The target is a bacterial 6-carboxy-5,6,7,8-tetrahydropterin synthase.

Target sequence: MPQLTKRYPFSASHRLHAAKLSAEENVKLFGKCNNPHGHGHNYTLEVTISGPTDPHSGMIIARTQLDDIVERCILSEIDHTDLNSDIEEFSSTPTTTENLALIISHRLDKFWAQKFTATDPRVTRIRVEETTRNSFEVTF

Starting binder sequence: MEVFKELLKVEFELNGKTFEARLLLSLNTGRNKIKIQEIEGDELIEIADFLAPKNFPATKENLKEIAIDEIEDFYGW

Predicted complex (target, then binder):
């Protein structure tokens, strides 16, 4: 099955903090990432789709269509935000790169199902990389 | 869904092309896999995605070595 993978840079700020832990426990667990003022990171989102190519265009879908979906579903709500205060799913979970990848994958899965009723094209994978230190990949 | 944590990454050039190889740990199964992609601007070409060999040494040097083998097979070099 043909695949297409594209990368999308974005940035966000966050603080790693567990509300049920003491201040001392939070500092031990998260270190610098527990800074009460938060800190910013550059991220890269990779999205992989799979499906048959259109015989006329040779594409699964137009690149601009994929870009529009990612922008509307993900980037318009996450890029240049504070993950702790601006993202509903993070109200009760730490703002880890793993959790961010899961949140993005669930949002994209839901949006995709509303837009495409056929089995194909489909999202098969996303990856979230936090600069060059942390990267998490989710397969559907 | 299956979630993977990146354990290692190496980027390198081969024959004028840029590649990325990653060693990934499944958080669901505890098994490692290797994923190899070519970087072409904001798009990536999928070269290989397979379970890491048993007892694969987790070093950048070994990751690059296995990636070069897969890339050469993919392109017929």
């Amino acid at each position: 099955m043909p695949q297409l993978t594209k990368r999308y840079p974005f940035s966000a700020s966050h603080r790693l903090h567990a509300a049920k832990l003491s201040a001392e426990e939070n500092v031990k667990l998260f270190g610098k990432c527990n800074n009460p003022h938060g800190h910013g990171h550059n991220y890269t989102l990779e999205v992989t789709i799979s499906g048959p190519t259109d015989p006329h265009s040779g594409m699964i879908i137009a690149r601009t269509q994929l870009d529009d979906i990612v922008e509307r579903c993900i980037l318009s709500e996450i890029d240049h935000t504070d993950l702790n205060s601006d993202i509903e799913e993070f109200s009760s979970t730490p703002t880890t790169t793993e959790n961010l990848a899961l949140i993005i994958s669930h949002r994209l899965d839901k949006f995709w199902a509303q837009k495409f009723t056929a089995t194909d094209p489909r999202v098969t994978r996303i990856r979230v990389e936090e600069t060059t230190r942390n990267s998490f990949e989710v397969t559907f | 869904m299956e979630v993977f944590k990146e354990l290692l990454k190496v980027e390198f050039e081969l024959n004028g092309k840029t590649f990325e190889a990653r060693l990934l740990l499944s958080l669901n199964t505890g098994r490692n896999k290797i994923k190899i992609q070519e970087i072409e601007g904001d798009e990536l070409i999928e070269i290989a995605d397979f379970l890491a060999p048993k007892n694969f040494p987790a070093t950048k040097e070994n990751l690059k070595e296995i990636a070069i083998d897969e890339i050469e097979d993919f392109y017929g070099w």

All structures and binding effects described here come from computation, not measurement.

## Mutant 1: E6D, R22E, L24Y

Checked E6D, R22E and L24Y in silico; they look like a major downgrade from the parent, the best design so far. The mutant cannot be placed reliably on the target. In the parent, binder E6 and R22 form salt bridges with target R127 and E137 respectively, while binder L24 grazes E137. Shortening one charged side chain and reversing another may upset this pairing. The starting design remains the parent.

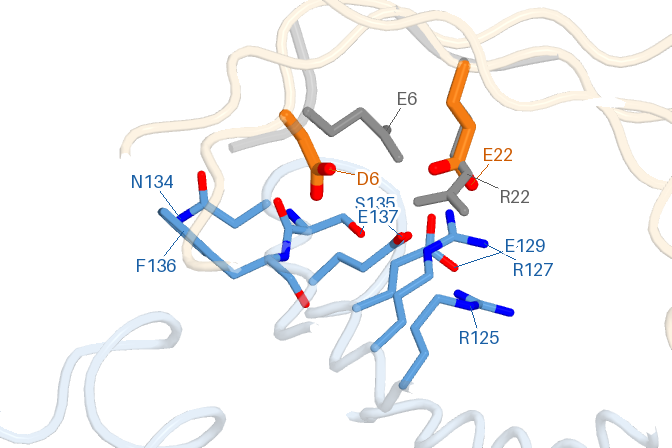
E6D and R22E, overlaid on the parent's pose near target R127, E129 and E137, with old side chains gray, new ones orange and target residues blue. Only one of the repeated predictions is pictured each time, with dashes for its possible hydrogen bonds; a bond that most other predictions lack is treated as absent in the text.

## Mutant 2: D42A, E46V

The D42A/E46V mutant is predicted to bind far more weakly than the parent, and has no dependable pose. Binder D42, in a loop, pairs with target K6, and binder E46, on strand 4, pairs with target R125 and hydrogen-bonds to T5. Neither alanine nor valine can supply those side-chain interactions.

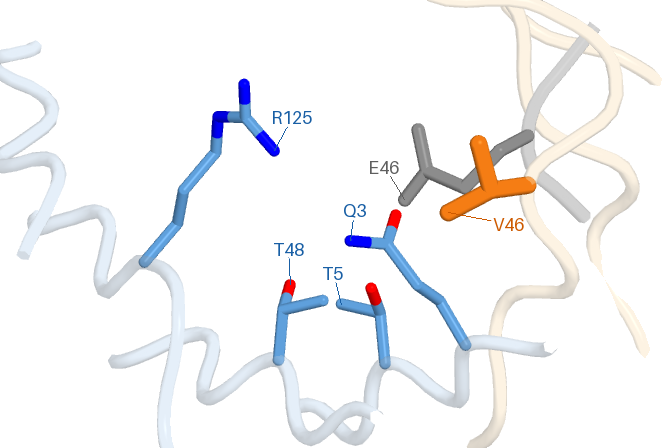
E46V with target Q3, T5, T48 and R125.

## Mutant 3: R22M, E43D

In this binder, R22M with E43D sharply reduces predicted binding, leaving the pose uncertain. Methionine removes the charge that binder R22 offers target E137. Aspartate keeps the charge of binder E43, but may be too short to lie along target K6 and reach R63.

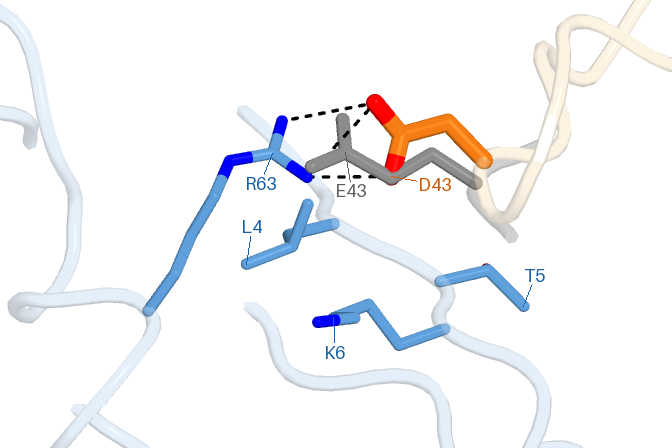
E43D with target L4, T5, K6 and R63.

## Mutant 4: V3F, K5R

Basically, V3F plus K5R pushes predicted binding steeply downward. On the parent's strand 1, V3 nestles against target L102 and V138, and K5 rests on target F136. Bulkier side chains may crowd this strand, though no trustworthy pose emerges to confirm it.

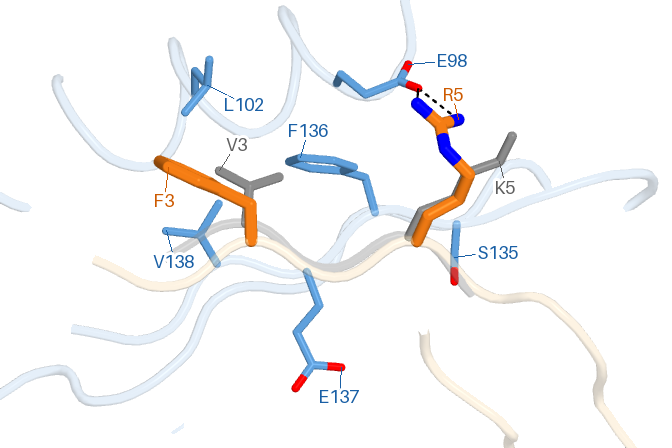
V3F and K5R with target E98, L102, F136 and V138.

## Mutant 5: L27Q, Q37N

With L27Q and Q37N included, the binder is expected to underperform the parent badly, and its placement is unresolved. Binder loop residue L27 covers target F136, whereas binder Q37 only brushes target T5, E46, R125 and R127. Putting polar glutamine against the aromatic ring seems the likelier cost, but the mutations are not separated.

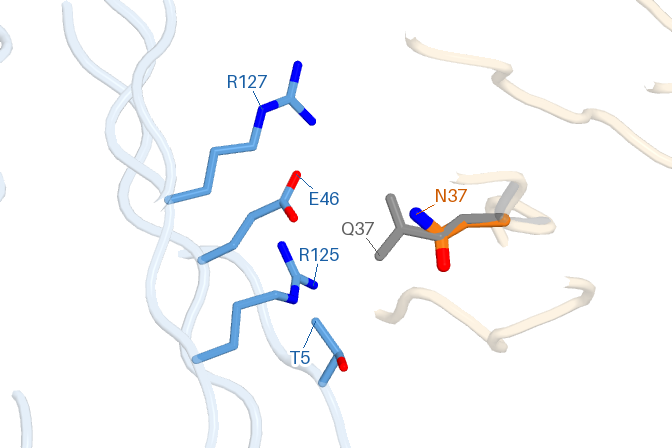
Q37N, overlaid on the parent's pose, with target T5, E46, R125 and R127.

## Mutant 6: K5W, K9N

Checked K5W and K9N in silico; they look like a severe downgrade, with no reliable pose. Asparagine cannot reproduce the salt bridge from binder K9 to target E129. Tryptophan might seem a natural partner for target F136, but could be too broad for the space binder K5 occupies.

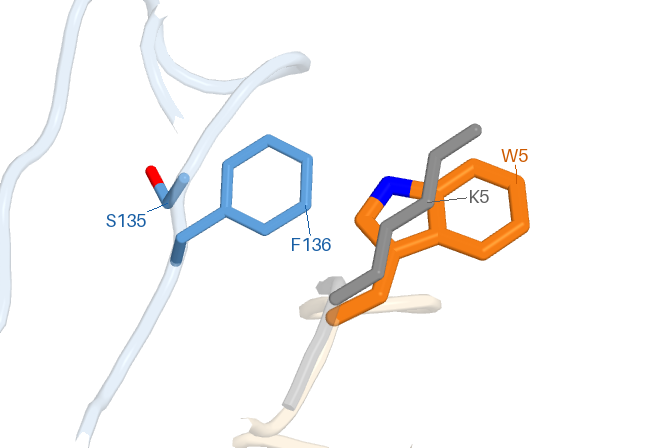
K5W with target S135 and F136.

## Mutant 7: K35R, I45K

The K35R/I45K mutant is predicted to bind more strongly than the parent. On binder strand 3, K35 lies against target R125 and E137. Arginine stays against R125 and makes a salt bridge with E137, plausibly helped by its longer reach and broad guanidinium group. Binder position 45 has no lasting contact before or after.

Nearby pairings shift: binder R22 gains a bridge to target E46, while binder E20 and K33 lose theirs to target R127 and E137. Both mutations carry forward into the new parent.

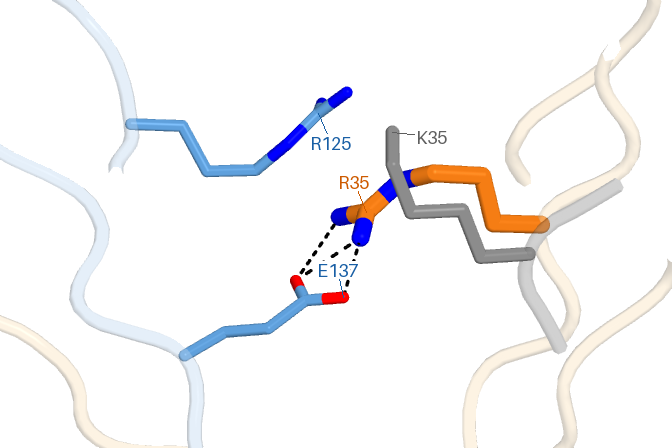
K35R with target R125 and E137.

## Mutant 8: V3L, D42S, L44K

In this binder, V3L, D42S and L44K greatly reduce predicted binding, and no convincing complex forms. The parent's V3 touches target E98 and L102, and its D42 pairs with target K6. Its L44 makes backbone hydrogen bonds to target T5 and lies across T5, R7 and E46. Removing an acid and adding a base beside target K6 and R7 may be electrostatically costly.

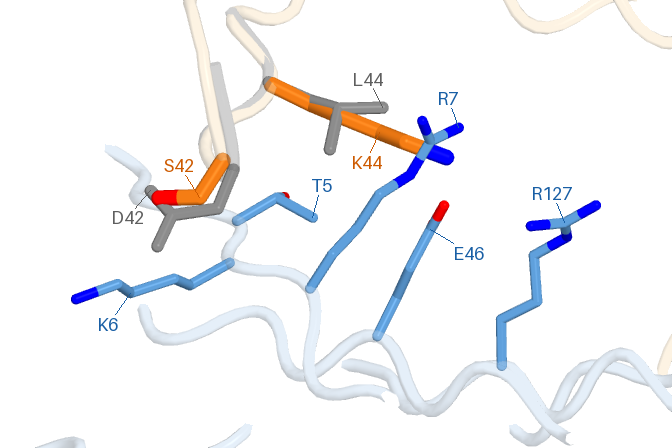
L44K and D42S, overlaid on the parent's pose, with target T5, K6, R7 and E46.

## Mutant 9: Q37Y, F50M, I71V

Basically, Q37Y, F50M and I71V push predicted binding upward. Binder Q37 only skims the target, but the longer tyrosine hydrogen-bonds to target R125. Binder K9 also gains contact with target T132. Binder positions 50, on strand 4, and 71, in the helix, make no persistent contact. Tyrosine is the most direct explanation, though the others could act through the fold. This mutant becomes the parent.

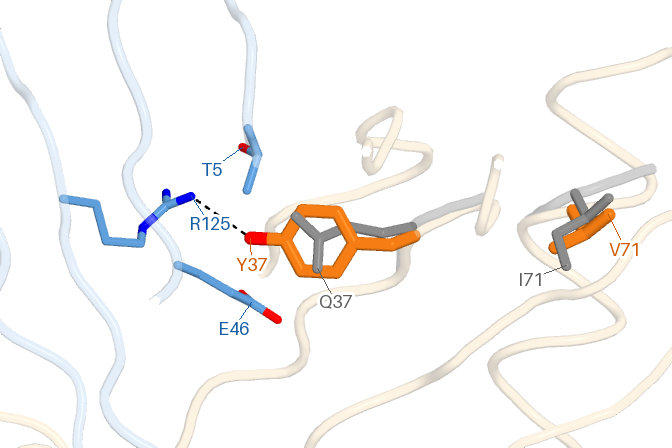
Q37Y and I71V, with target T5, E46 and R125.

## Mutant 10: K5L, E43G

With K5L and E43G included, the binder is expected to fall far behind the parent. Leucine at binder position 5 still meets target F136. Glycine at 43, however, gives up the salt bridge to target R63 and the packing against L4 and K6. That loss, perhaps with a more flexible strand 4, is the likelier cause.

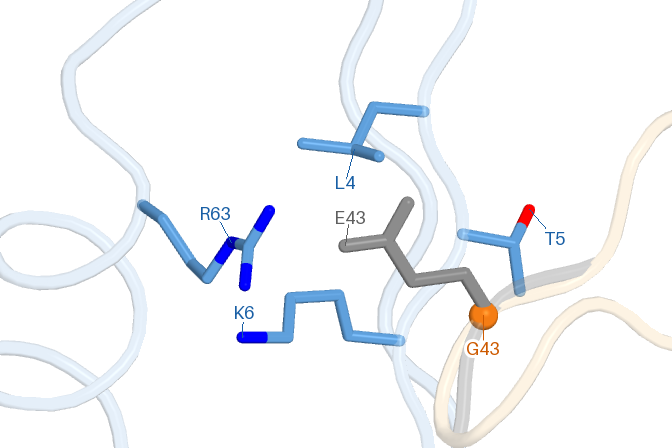
E43G with target L4, T5, K6 and R63.

## Mutant 11: M1S, E2Q

Checked M1S and E2Q in silico; they look like a large downgrade. Binder M1 spans target helix residues S105, H106 and D109, along with V138 and F140. Serine merely grazes target V138 and T139. Binder Q2 preserves the backbone pairing with target T139, so suspicion falls on losing methionine's long, nonpolar side chain.

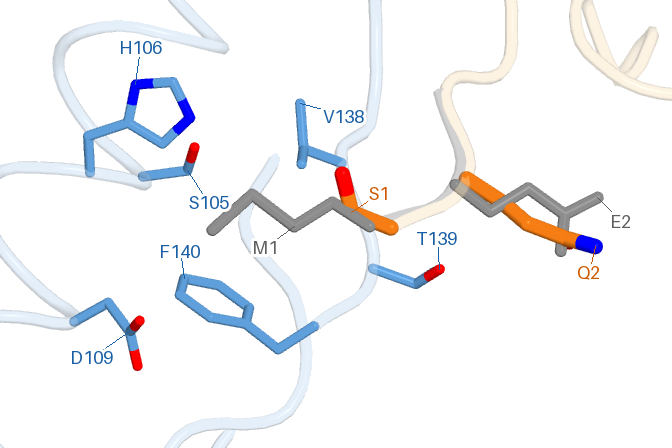
M1S and E2Q with target S105, H106, D109, V138, T139 and F140.

## Mutant 12: R35K, Y37Q

The R35K/Y37Q mutant is expected to bind more weakly than the parent. Restoring these starting residues removes binder R35's salt bridge to target E137 and binder Y37's hydrogen bond to target R125. Since binder K45, M50 and V71 stay in place, the comparison supports R35 and Y37 as a pair, without dividing the credit.

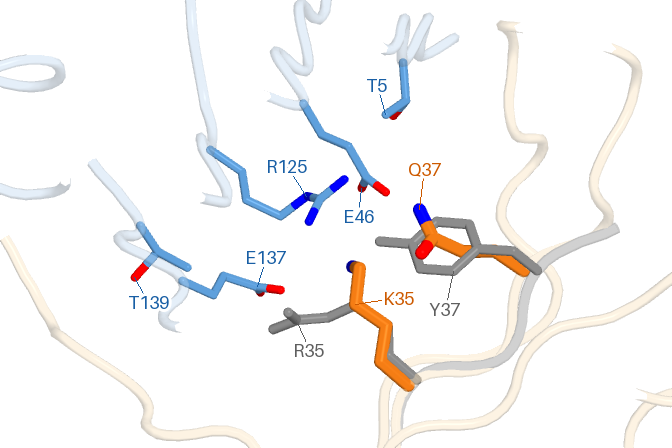
R35K and Y37Q with target T5, E46, R125 and E137.

## Mutant 13: M1S, E2H, R35S

In this binder, M1S, E2H and R35S markedly reduce predicted binding. Serine at binder position 1 again loses methionine's broad contact, while H2 keeps the backbone bonds to target T139. Binder S35 no longer engages target R125 or E137. Binder K33 picks up a bridge to E137, apparently too little compensation.

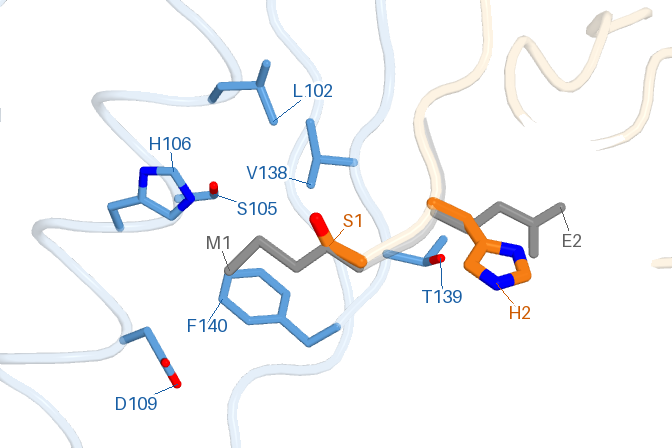
M1S and E2H with target L102, H106, V138, T139 and F140.

## Mutant 14: K5R, R22F, L24F

Basically, K5R, R22F and L24F push predicted binding downward. Both new phenylalanines on binder strand 2 lie against target R127, but binder R22's salt bridges to target E46 and E137 disappear. Binder R5 leaves target F136, and binder M1 loses target S105, H106 and F140. Aromatic contact with arginine can be favorable, but here it seems not to cover the losses.

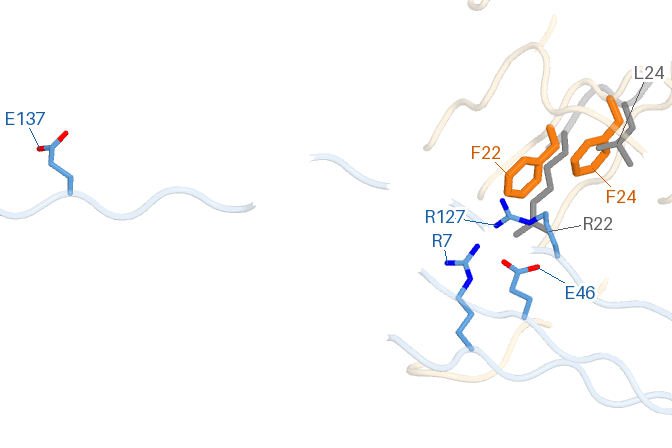
R22F and L24F with target R7, E46, R127 and E137.

## Mutant 15: R22W, I39E

With R22W and I39E included, the binder is expected to trail the parent by a wide margin. Tryptophan cannot replace binder R22's salt bridges to target E46 and E137. Binder I39 lightly touches target R7, so glutamate might have found a partner there, but the pose is too uncertain to tell.

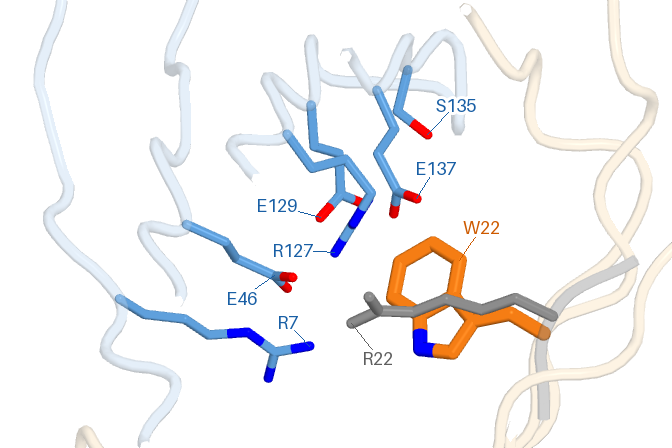
R22W with target R7, E46, R127 and E137.

## Mutant 16: D49S, D73E

Checked D49S and D73E in silico; they look like an upgrade. Binder D49, on strand 4, has a salt bridge to target R125 in the parent, whereas serine only brushes it. Binder position 73, in the helix, stays off the interface. Binder R35 gains packing against target E137, while binder L24 loses it.

The contacts do not clearly explain the gain. Target R125 still has binder Y37 and E46 as partners, so the lost bridge may be dispensable. Both mutations join the parent.

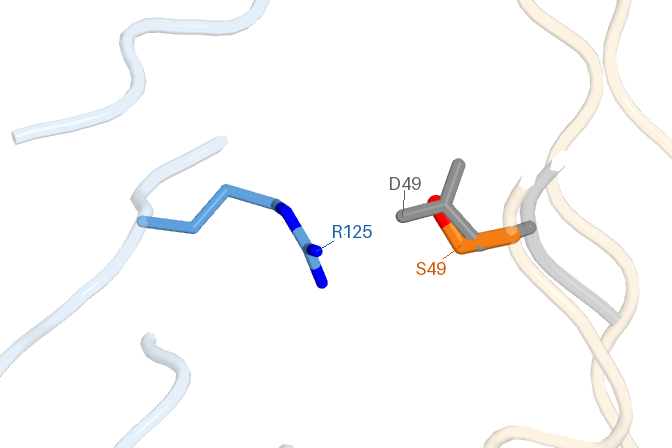
D49S with target R125.

## Mutant 17: E2V, V3L, D42E

The E2V/V3L/D42E mutant is predicted to bind less well than the parent. Binder V2 retains the backbone bonds to target T139. Binder L3 shifts from target L102 to E98 and F136, and binder L27 loses its hold on F136, suggesting competition for space. Binder E42 keeps the backbone pairing with target R7 but loses the bridge to K6, despite an unchanged charge.

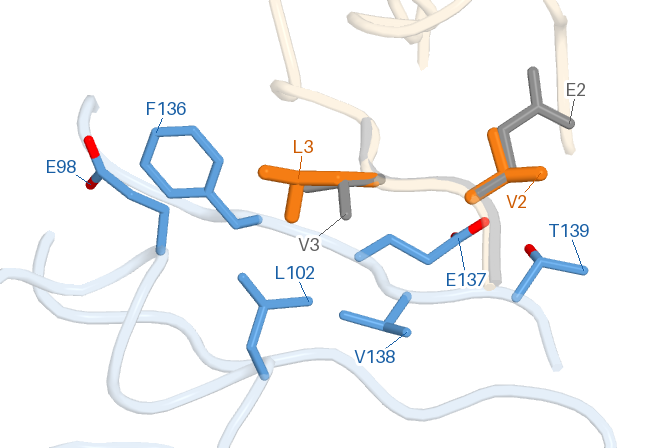
V3L and E2V with target E98, L102, F136 and T139.

## Mutant 18: E6R, E46Q

In this binder, E6R with E46Q strongly reduces predicted binding. Binder R6 trades a salt bridge with target R127 for one with E129 and hydrogen-bonds to the backbone of T132. It also brings positive charge beside target R127, and binder K9 loses its own bridge to E129. Binder Q46 hydrogen-bonds to target R125 in place of a salt bridge. Both target arginines thus lose an acidic partner, a plausible reason for the drop.

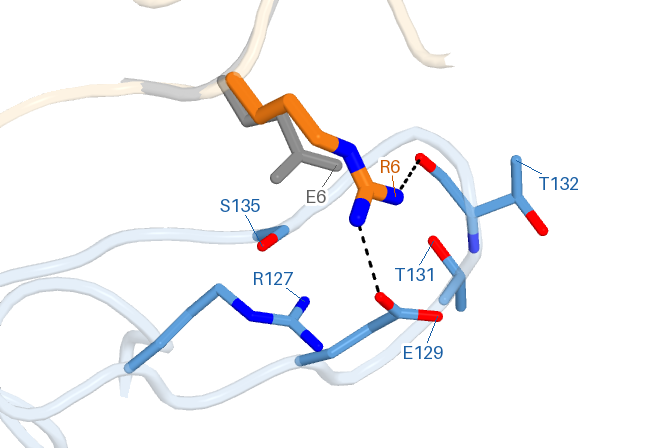
E6R with target R127, E129, T132 and S135.

## Mutant 19: M1L, V3L, R22E

Basically, M1L, V3L and R22E push predicted binding far downward. Binder L1 keeps target V138 and F140 but misses the helix that methionine reaches. Binder L3 again moves from target L102 to F136. Binder E22 gains a bridge to target R127, yet sits near acidic E46 and E137. Any of these could contribute, and the parent stays.

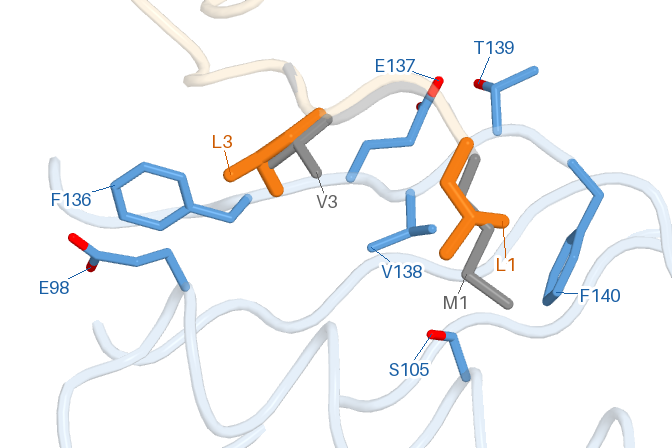
M1L and V3L with target E98, S105, F136, V138 and F140.

## Best design

Mutant 16 is the best overall, with predicted binding far above the starting design and a confidently modelled interface. It carries K35R, Q37Y, I45K, D49S, F50M, I71V and D73E.

Final binder sequence: MEVFKELLKVEFELNGKTFEARLLLSLNTGRNKIRIYEIEGDELKEIASMLAPKNFPATKENLKEIAIDEVEEFYGW

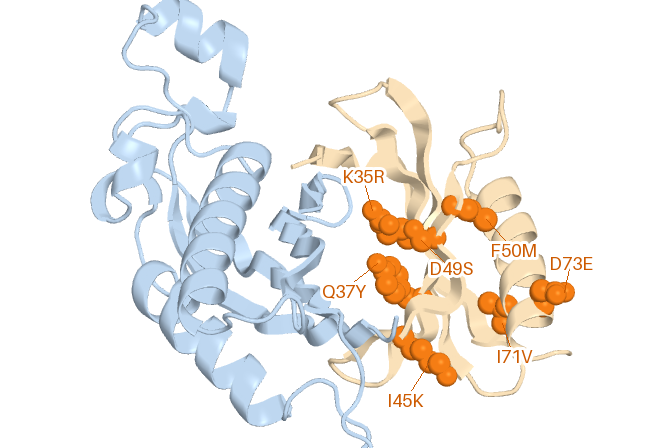
The whole final complex, with the target pale blue, the binder pale orange and side chains that differ from the start as orange spheres.

## What the predictions favor

The models favor a binder that pairs backbones with two target strands: binder positions 2, 4 and 6 with target T139, E137 and S135, and binder positions 42 and 44 with target R7 and T5. Every mutant combines mutations, so individual side-chain preferences remain inferences.

At the binder's N-terminus, long, flexible M1 suits the patch around target H106, V138 and F140, and compact V3 suits target L102. Binder K5 and L27 cover target F136, while L44 provides nonpolar contact at target T5, R7 and E46.

The charged surface favors a matching mosaic. Binder acids E6, D42, E43 and E46 meet target R127, K6, R63 and R125 respectively. Binder bases K9, R22 and R35 meet target E129, E46 and E137. Binder Y37 adds a hydrogen bond to target R125, and its pairing with R35 is the best-supported improvement.

The predictions argue against shortening binder position 1, enlarging position 3, replacing K5 or R22, or removing or resizing the acids at 6, 42, 43 and 46. An added salt bridge is not enough when it leaves like charges adjacent, and an existing one, such as binder D49's, may be expendable.